Substitutions in a minibinder against a PemK-like protein

The binder covers a patch of strands and loops on a PemK-like protein from Natronococcus, where nonpolar side chains lie among small polar and positively charged ones. The binder is a helical protein of 79 residues.

Target sequence: MNEPFPRGAVVVSGDLVGSRSKRPFVLISTEAHPFYGEEYTAIPLTTTSRSAAFELTETRFREGGLPRRSYALPWNIATLKHEGVSTHAGTLTQEATETLVEQAIGYLREDPP

Starting binder sequence: MSFIEQLRRIAREYGLEEVLEKNEAMIMTYAAQLGFDPDGDVDLREVAEAIVKAAEEEDGEEHKEVARFMKRILRILDQ

The strands contribute target V12, P24 and the stretch from S86 to A89, while the loops contribute K22, P67, R68 and S70. The binder meets them with its second helix, the loop after it, and H63 from its fourth helix. All structures and outcomes here are computed by a structural model and remain unverified by experiment. Each mutant is made from, and compared with, the current lead, which at first is the starting design.

The first mutant changes M to E at position 28 of the binder's second helix, where the methionine rests against target S86 and T87. The substitution is flagged as a possible affinity loss. The model cannot place this mutant on the target with confidence. Glutamate probably brings a charge that is costly to shield from water where a greasy chain had lain.

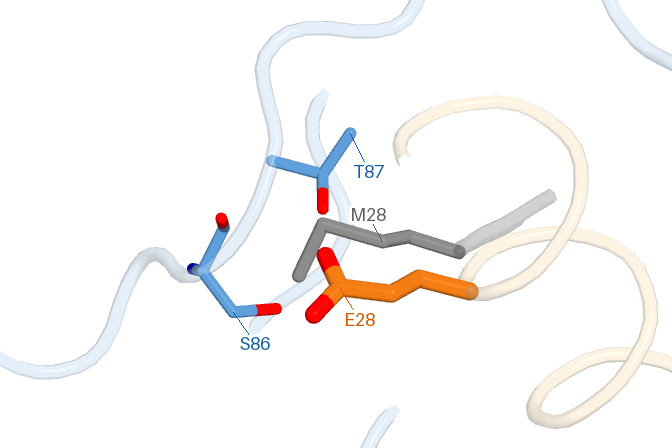
M to E at position 28 beside target S86 and T87, with the old side chain gray, the new one orange and target residues blue. In every panel, a dashed line is a polar contact in that particular model; the text counts only contacts that most of the models share.

Next comes D to S at position 59, a binder loop residue with no lasting target contact. It would seem that this leaves predicted affinity about where it was. The serine also stays clear of the target, so the lead is unchanged.

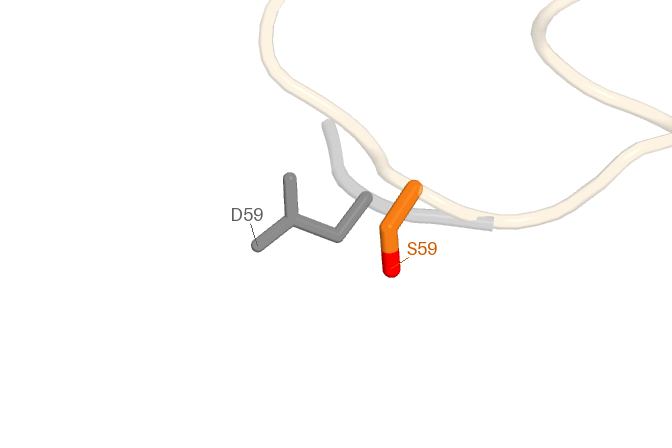
D to S at position 59, with no target residue near enough to draw.

A to E at position 25 replaces a second-helix alanine that only grazes target T87 and H88. The substitution is predicted to weaken binding. No reliable bound arrangement emerges, perhaps because a long, charged side chain has little room so near the target's strand.

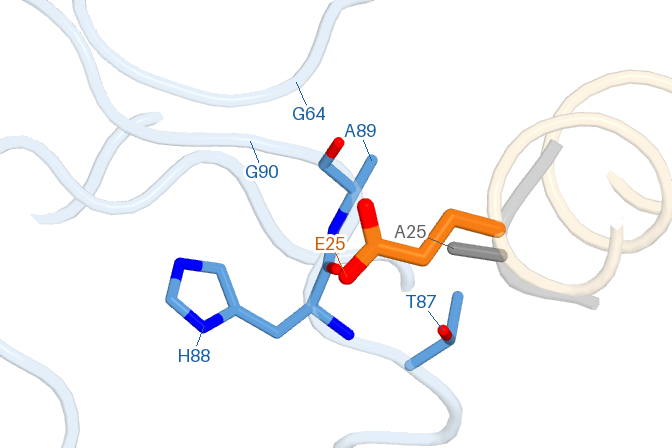
A to E at position 25, overlaid on the lead's pose, with target G64, T87, H88, A89 and G90.

Q to V at position 33 alters a second-helix glutamine that lies against target P24, P67 and R68, makes a backbone hydrogen bond with R68, and hydrogen bonds to S70. The flag here is a possible affinity loss. The mutant's placement is uncertain. Valine is shorter and has no polar tip, so it presumably cannot supply the reach and hydrogen bonding of glutamine.

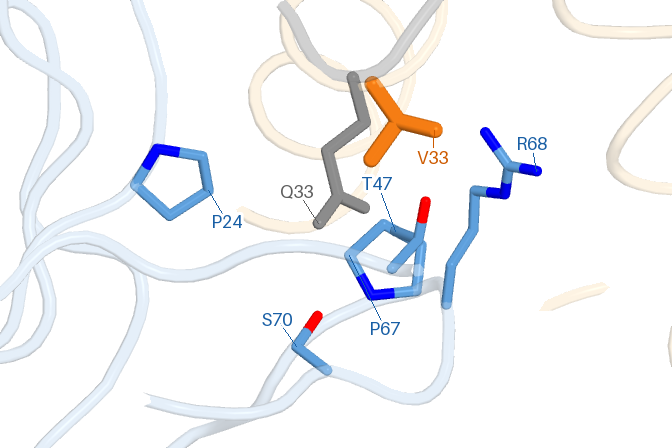
Q to V at position 33, overlaid on the lead's pose, with target P24, T47, P67, R68 and S70.

In the loop after the second helix, D to Y at position 37 replaces an aspartate that brushes target K22. Predicted affinity appears to end up lower. The model finds no convincing complex. The large ring may crowd this edge of the site or disturb the binder's loop.

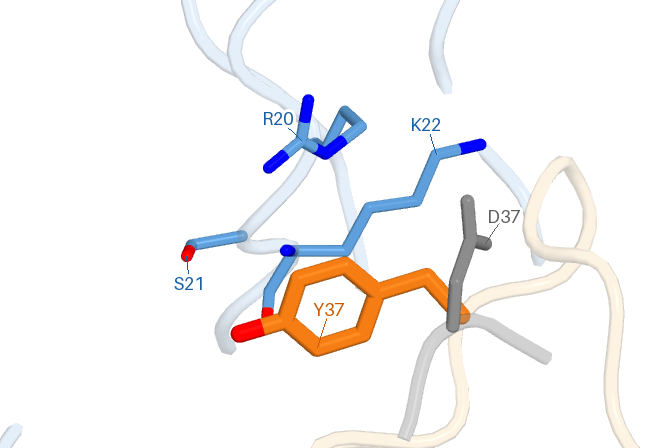
D to Y at position 37, overlaid on the lead's pose, with target R20, S21 and K22.

The same aspartate, with its faint contact to target K22, is changed in D to N at position 37. This leaves modelled binding essentially unchanged. The asparagine hydrogen bonds to the backbone of target R20, but it does not displace the lead. Together with the tyrosine mutant, it suggests that a compact polar shape matters more here than negative charge.

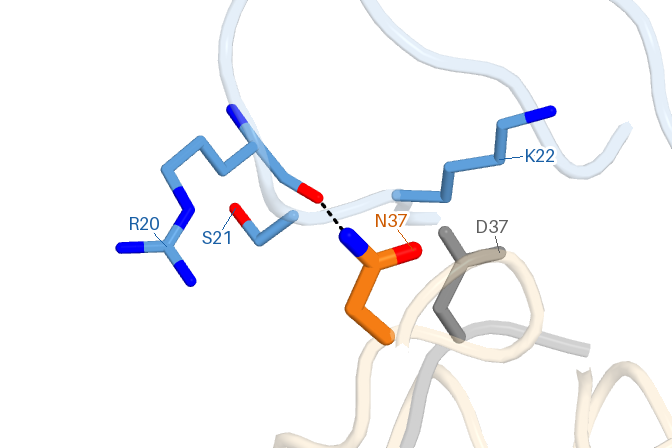
D to N at position 37 with target R20, S21 and K22.

T to Y at position 29 changes a second-helix threonine seated against target V12 and P67. It draws a flag for possible affinity loss. The mutant has no dependable docking position. The threonine lies in the middle of the interface, where a tyrosine ring is probably too large to fit.

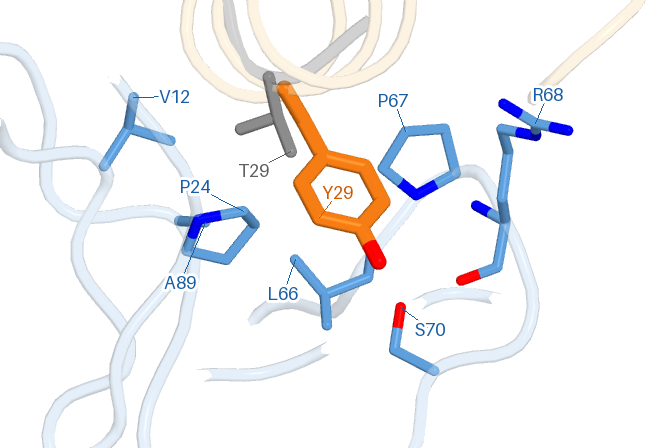
T to Y at position 29, overlaid on the lead's pose, with target V12, P24, L66, P67, R68, S70 and A89.

L to Y at position 34 replaces a second-helix leucine in light contact with target R68. It would seem that this leaves predicted affinity lower. Again the bound arrangement is unresolved. Aromatic rings often stack well on arginine, but this site may favor the size and shape of leucine.

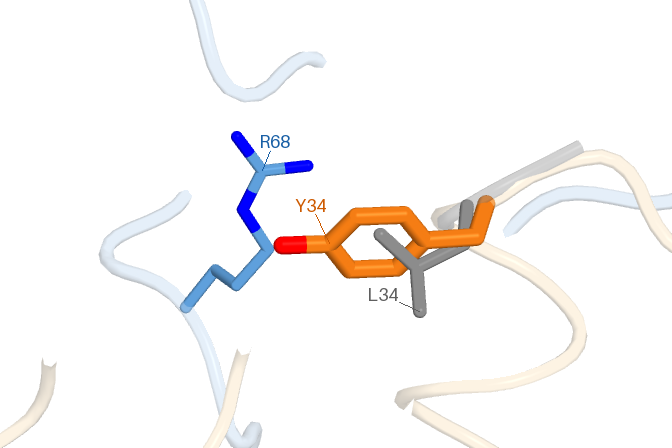
L to Y at position 34, overlaid on the lead's pose, with target R68.

D to Q at position 39 changes a binder loop aspartate that forms a salt bridge with target K22 and a hydrogen bond with S86. The substitution is expected to weaken binding. The model is unsure where the mutant sits. Neutral glutamine cannot keep the salt bridge, and its extra length may also spoil the hydrogen bond.

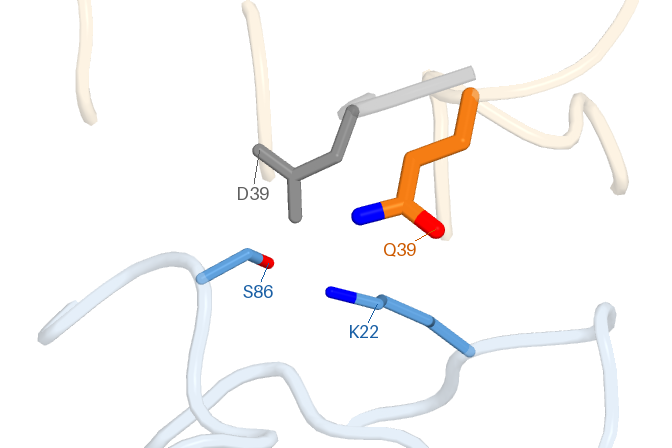
D to Q at position 39 with target K22 and S86.

E to Q at position 62 removes a charge from the binder's fourth helix, at a residue with no persistent target contact. The flag is a possible affinity gain, and this mutant becomes the current lead. The glutamine makes no steady contact either, so direct interactions do not explain the result.

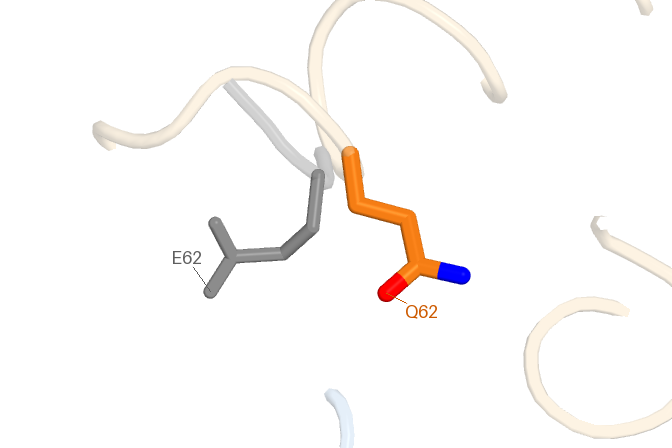
E to Q at position 62, with no target residue near enough to draw.

E to K at position 24 reverses a charge on the second helix, where the glutamate has no regular partner on the target. Predicted affinity seems to come out higher, and the current lead now carries both K24 and Q62. The lysine also stays off the target. An effect on the binder's overall charge or helix stability is conceivable, but the contacts offer no explanation.

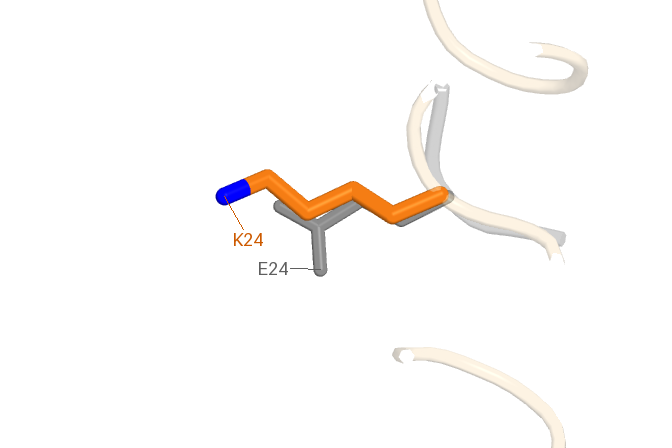
E to K at position 24, with no target residue near enough to draw.

M to E at position 28 is now made in this lead, whose methionine still lies against target S86 and T87. It is predicted to weaken binding greatly. As before, no trustworthy complex results. Seeing this in both backgrounds supports the inference that the spot suits a nonpolar chain better than a charged one.

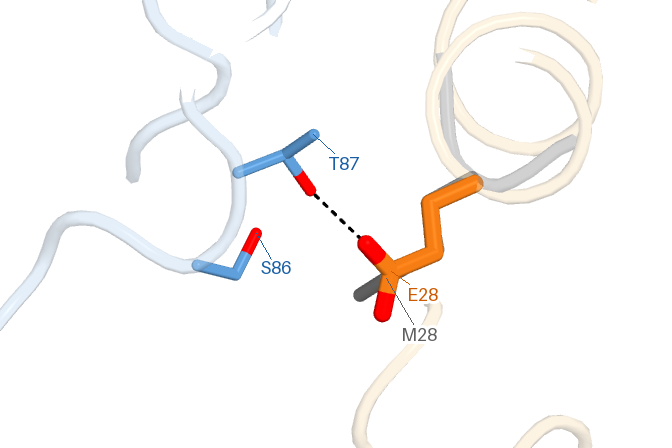
M to E at position 28 in the current lead, with target S86 and T87.

L to N at position 34 replaces the leucine, which in the current lead rests firmly on target R68. This is flagged as a possible affinity loss. The asparagine makes no lasting target contact, and binder Q33 loses a backbone hydrogen bond with R68, although binder D37 gains contact with target K22. Since tyrosine also fares worse, a medium-sized aliphatic chain seems the best match for the arginine's hydrocarbon stem.

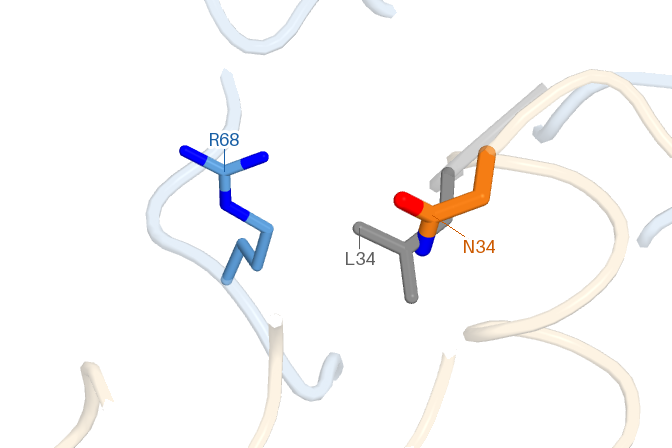
L to N at position 34 with target R68.

A to L at position 32 enlarges a second-helix alanine that just reaches target V12 and K22. It would seem that this leaves predicted affinity far lower. The model cannot settle on a bound position. A light contact need not mean spare room, and leucine probably overfills the gap that alanine occupies.

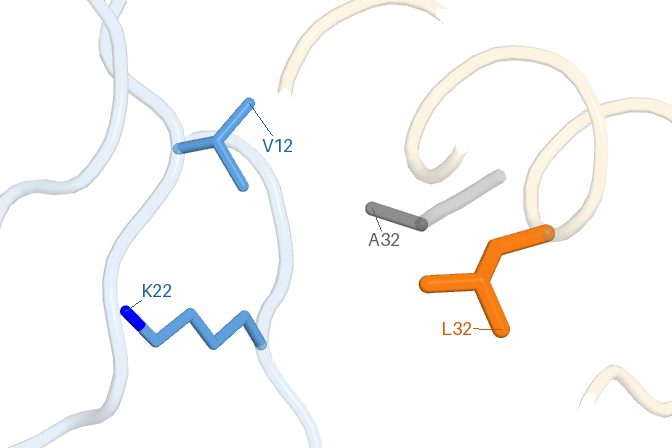
A to L at position 32 with target V12 and K22.

M to F at position 26 changes a second-helix methionine that, in the current lead, only skims target P67. The substitution is predicted to strengthen binding greatly, and it joins K24 and Q62 in the current lead. The phenylalanine sits against P67, and binder H63 gains a hydrogen bond to that proline's backbone. A flat aromatic face is a good partner for a proline ring, and it likely holds this target loop more firmly than flexible methionine does.

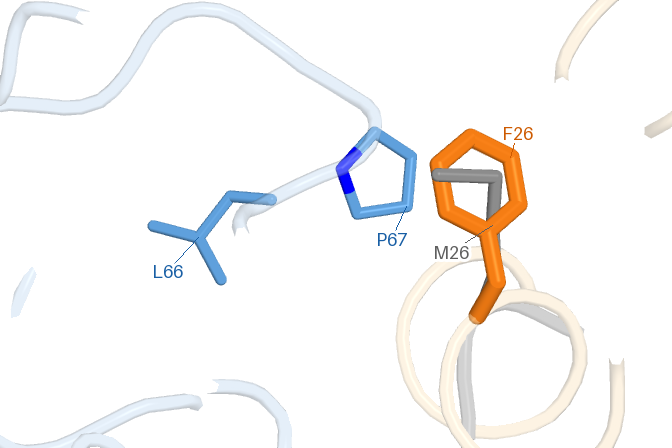
M to F at position 26 with target L66 and P67.

M to H at position 28 puts a ring in place of the methionine lying along target S86 and T87. The flag is a possible affinity loss. The histidine keeps those contacts and reaches target V12, while binder A32 loses its own contact with V12. Considered alongside glutamate, this suggests that a flexible nonpolar chain fits better than a polar one, even when the polar one touches more of the target.

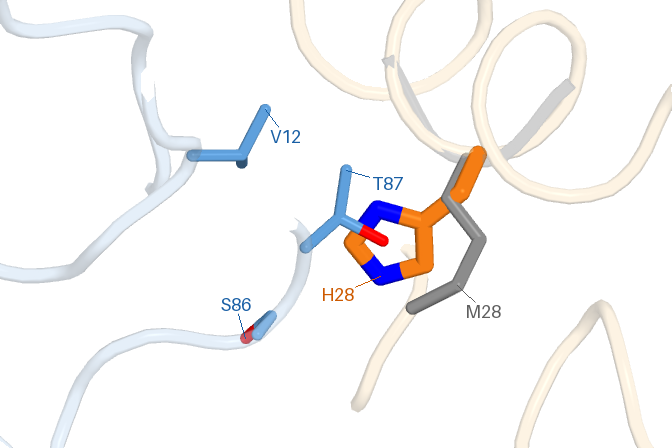
M to H at position 28 with target V12, S86 and T87.

Y to R at position 30 replaces a second-helix tyrosine that covers target P67 and R68. Predicted affinity appears lower afterward. The arginine touches the same residues but brings its positive charge close to that of R68. Binder Q33 loses its contact with target P24 and a backbone hydrogen bond with R68. Binder A32 trades target V12 for K22, and binder D37 gains contact with target R20 and K22. Charge repulsion, along with the loss of the ring, plausibly shifts the binder on the surface.

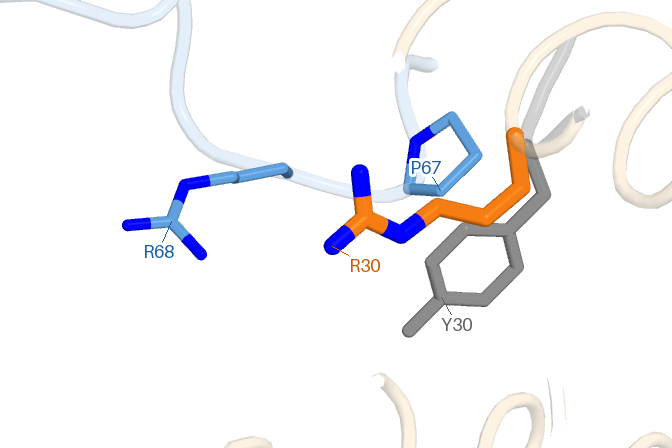
Y to R at position 30 with target P67 and R68.

Q to D at position 33 changes the glutamine that now lies against target P24 and R68 and hydrogen bonds to S70 and the R68 backbone. This is expected to weaken binding sharply. No credible placement is found. Although a negative charge might look attractive near R68, aspartate, like valine, is shorter than glutamine and has no side-chain hydrogen bond donor, which probably accounts for both results.

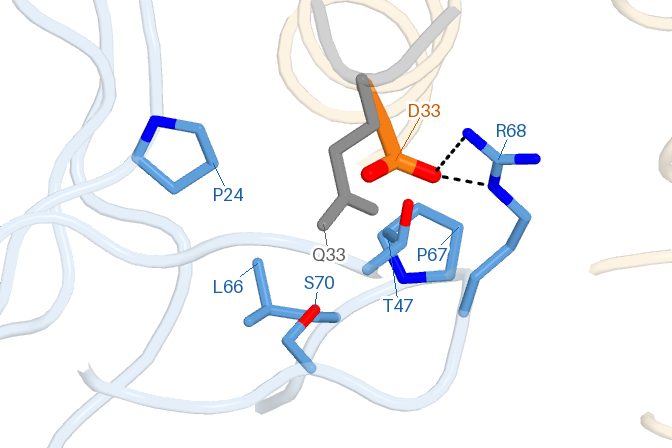
Q to D at position 33 with target P24, T47, L66, P67, R68 and S70.

F to Y at position 26 adds a hydroxyl to the ring resting on target P67. The flag reads as a possible neutral change in affinity. The tyrosine keeps the P67 contact, suggesting that the ring is what matters and the hydroxyl adds little. The current lead retains phenylalanine.

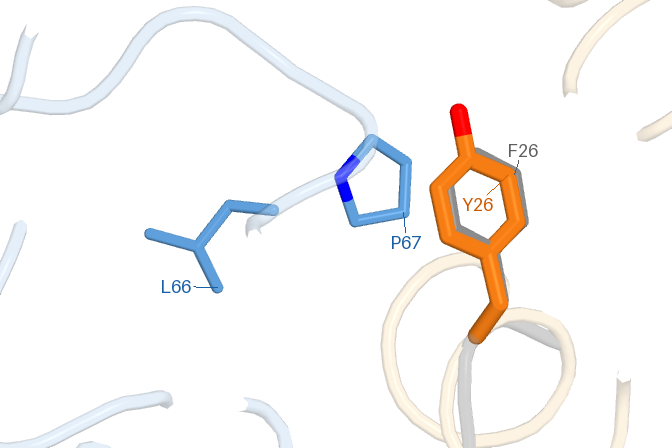
F to Y at position 26 with target L66 and P67.

The best design overall carries E to K at position 24, M to F at position 26 and E to Q at position 62. Its predicted binding is far better than that of the starting design, and its interface is modelled with confidence.

Final binder sequence: MSFIEQLRRIAREYGLEEVLEKNKAFIMTYAAQLGFDPDGDVDLREVAEAIVKAAEEEDGEQHKEVARFMKRILRILDQ

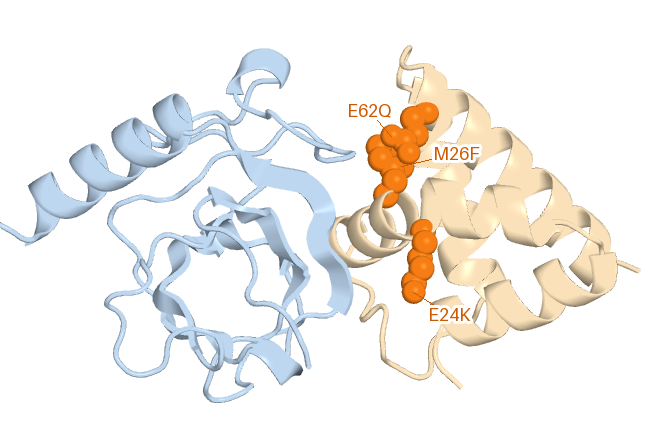
The whole final complex, with the target pale blue, the binder pale orange and the side chains that differ from the start as orange spheres.

For this target, the predictions favor aromatic rings around target P67: phenylalanine or tyrosine at binder position 26 and tyrosine at 30, with binder H63 bonding to the proline's backbone. They favor glutamine at binder position 33, long enough to hydrogen bond to target S70 and the R68 backbone, and leucine at 34 against R68. Facing the target's strands, they favor methionine at 28 and small residues, namely alanine at 25 and 32 and threonine at 29. In the binder's loop, aspartate at 39 pairs with target K22 and S86, P38 rests on K22, and position 37 accepts aspartate or asparagine. Away from the contacts, lysine at 24 and glutamine at 62 are preferred to glutamate, for unclear reasons.

The predictions argue against extra bulk at binder positions 25, 29, 32, 34 and 37, polar replacements at 28, shorter side chains at 33 and 34, loss of the negative charge at 39, and a positive charge at 30 beside target R68.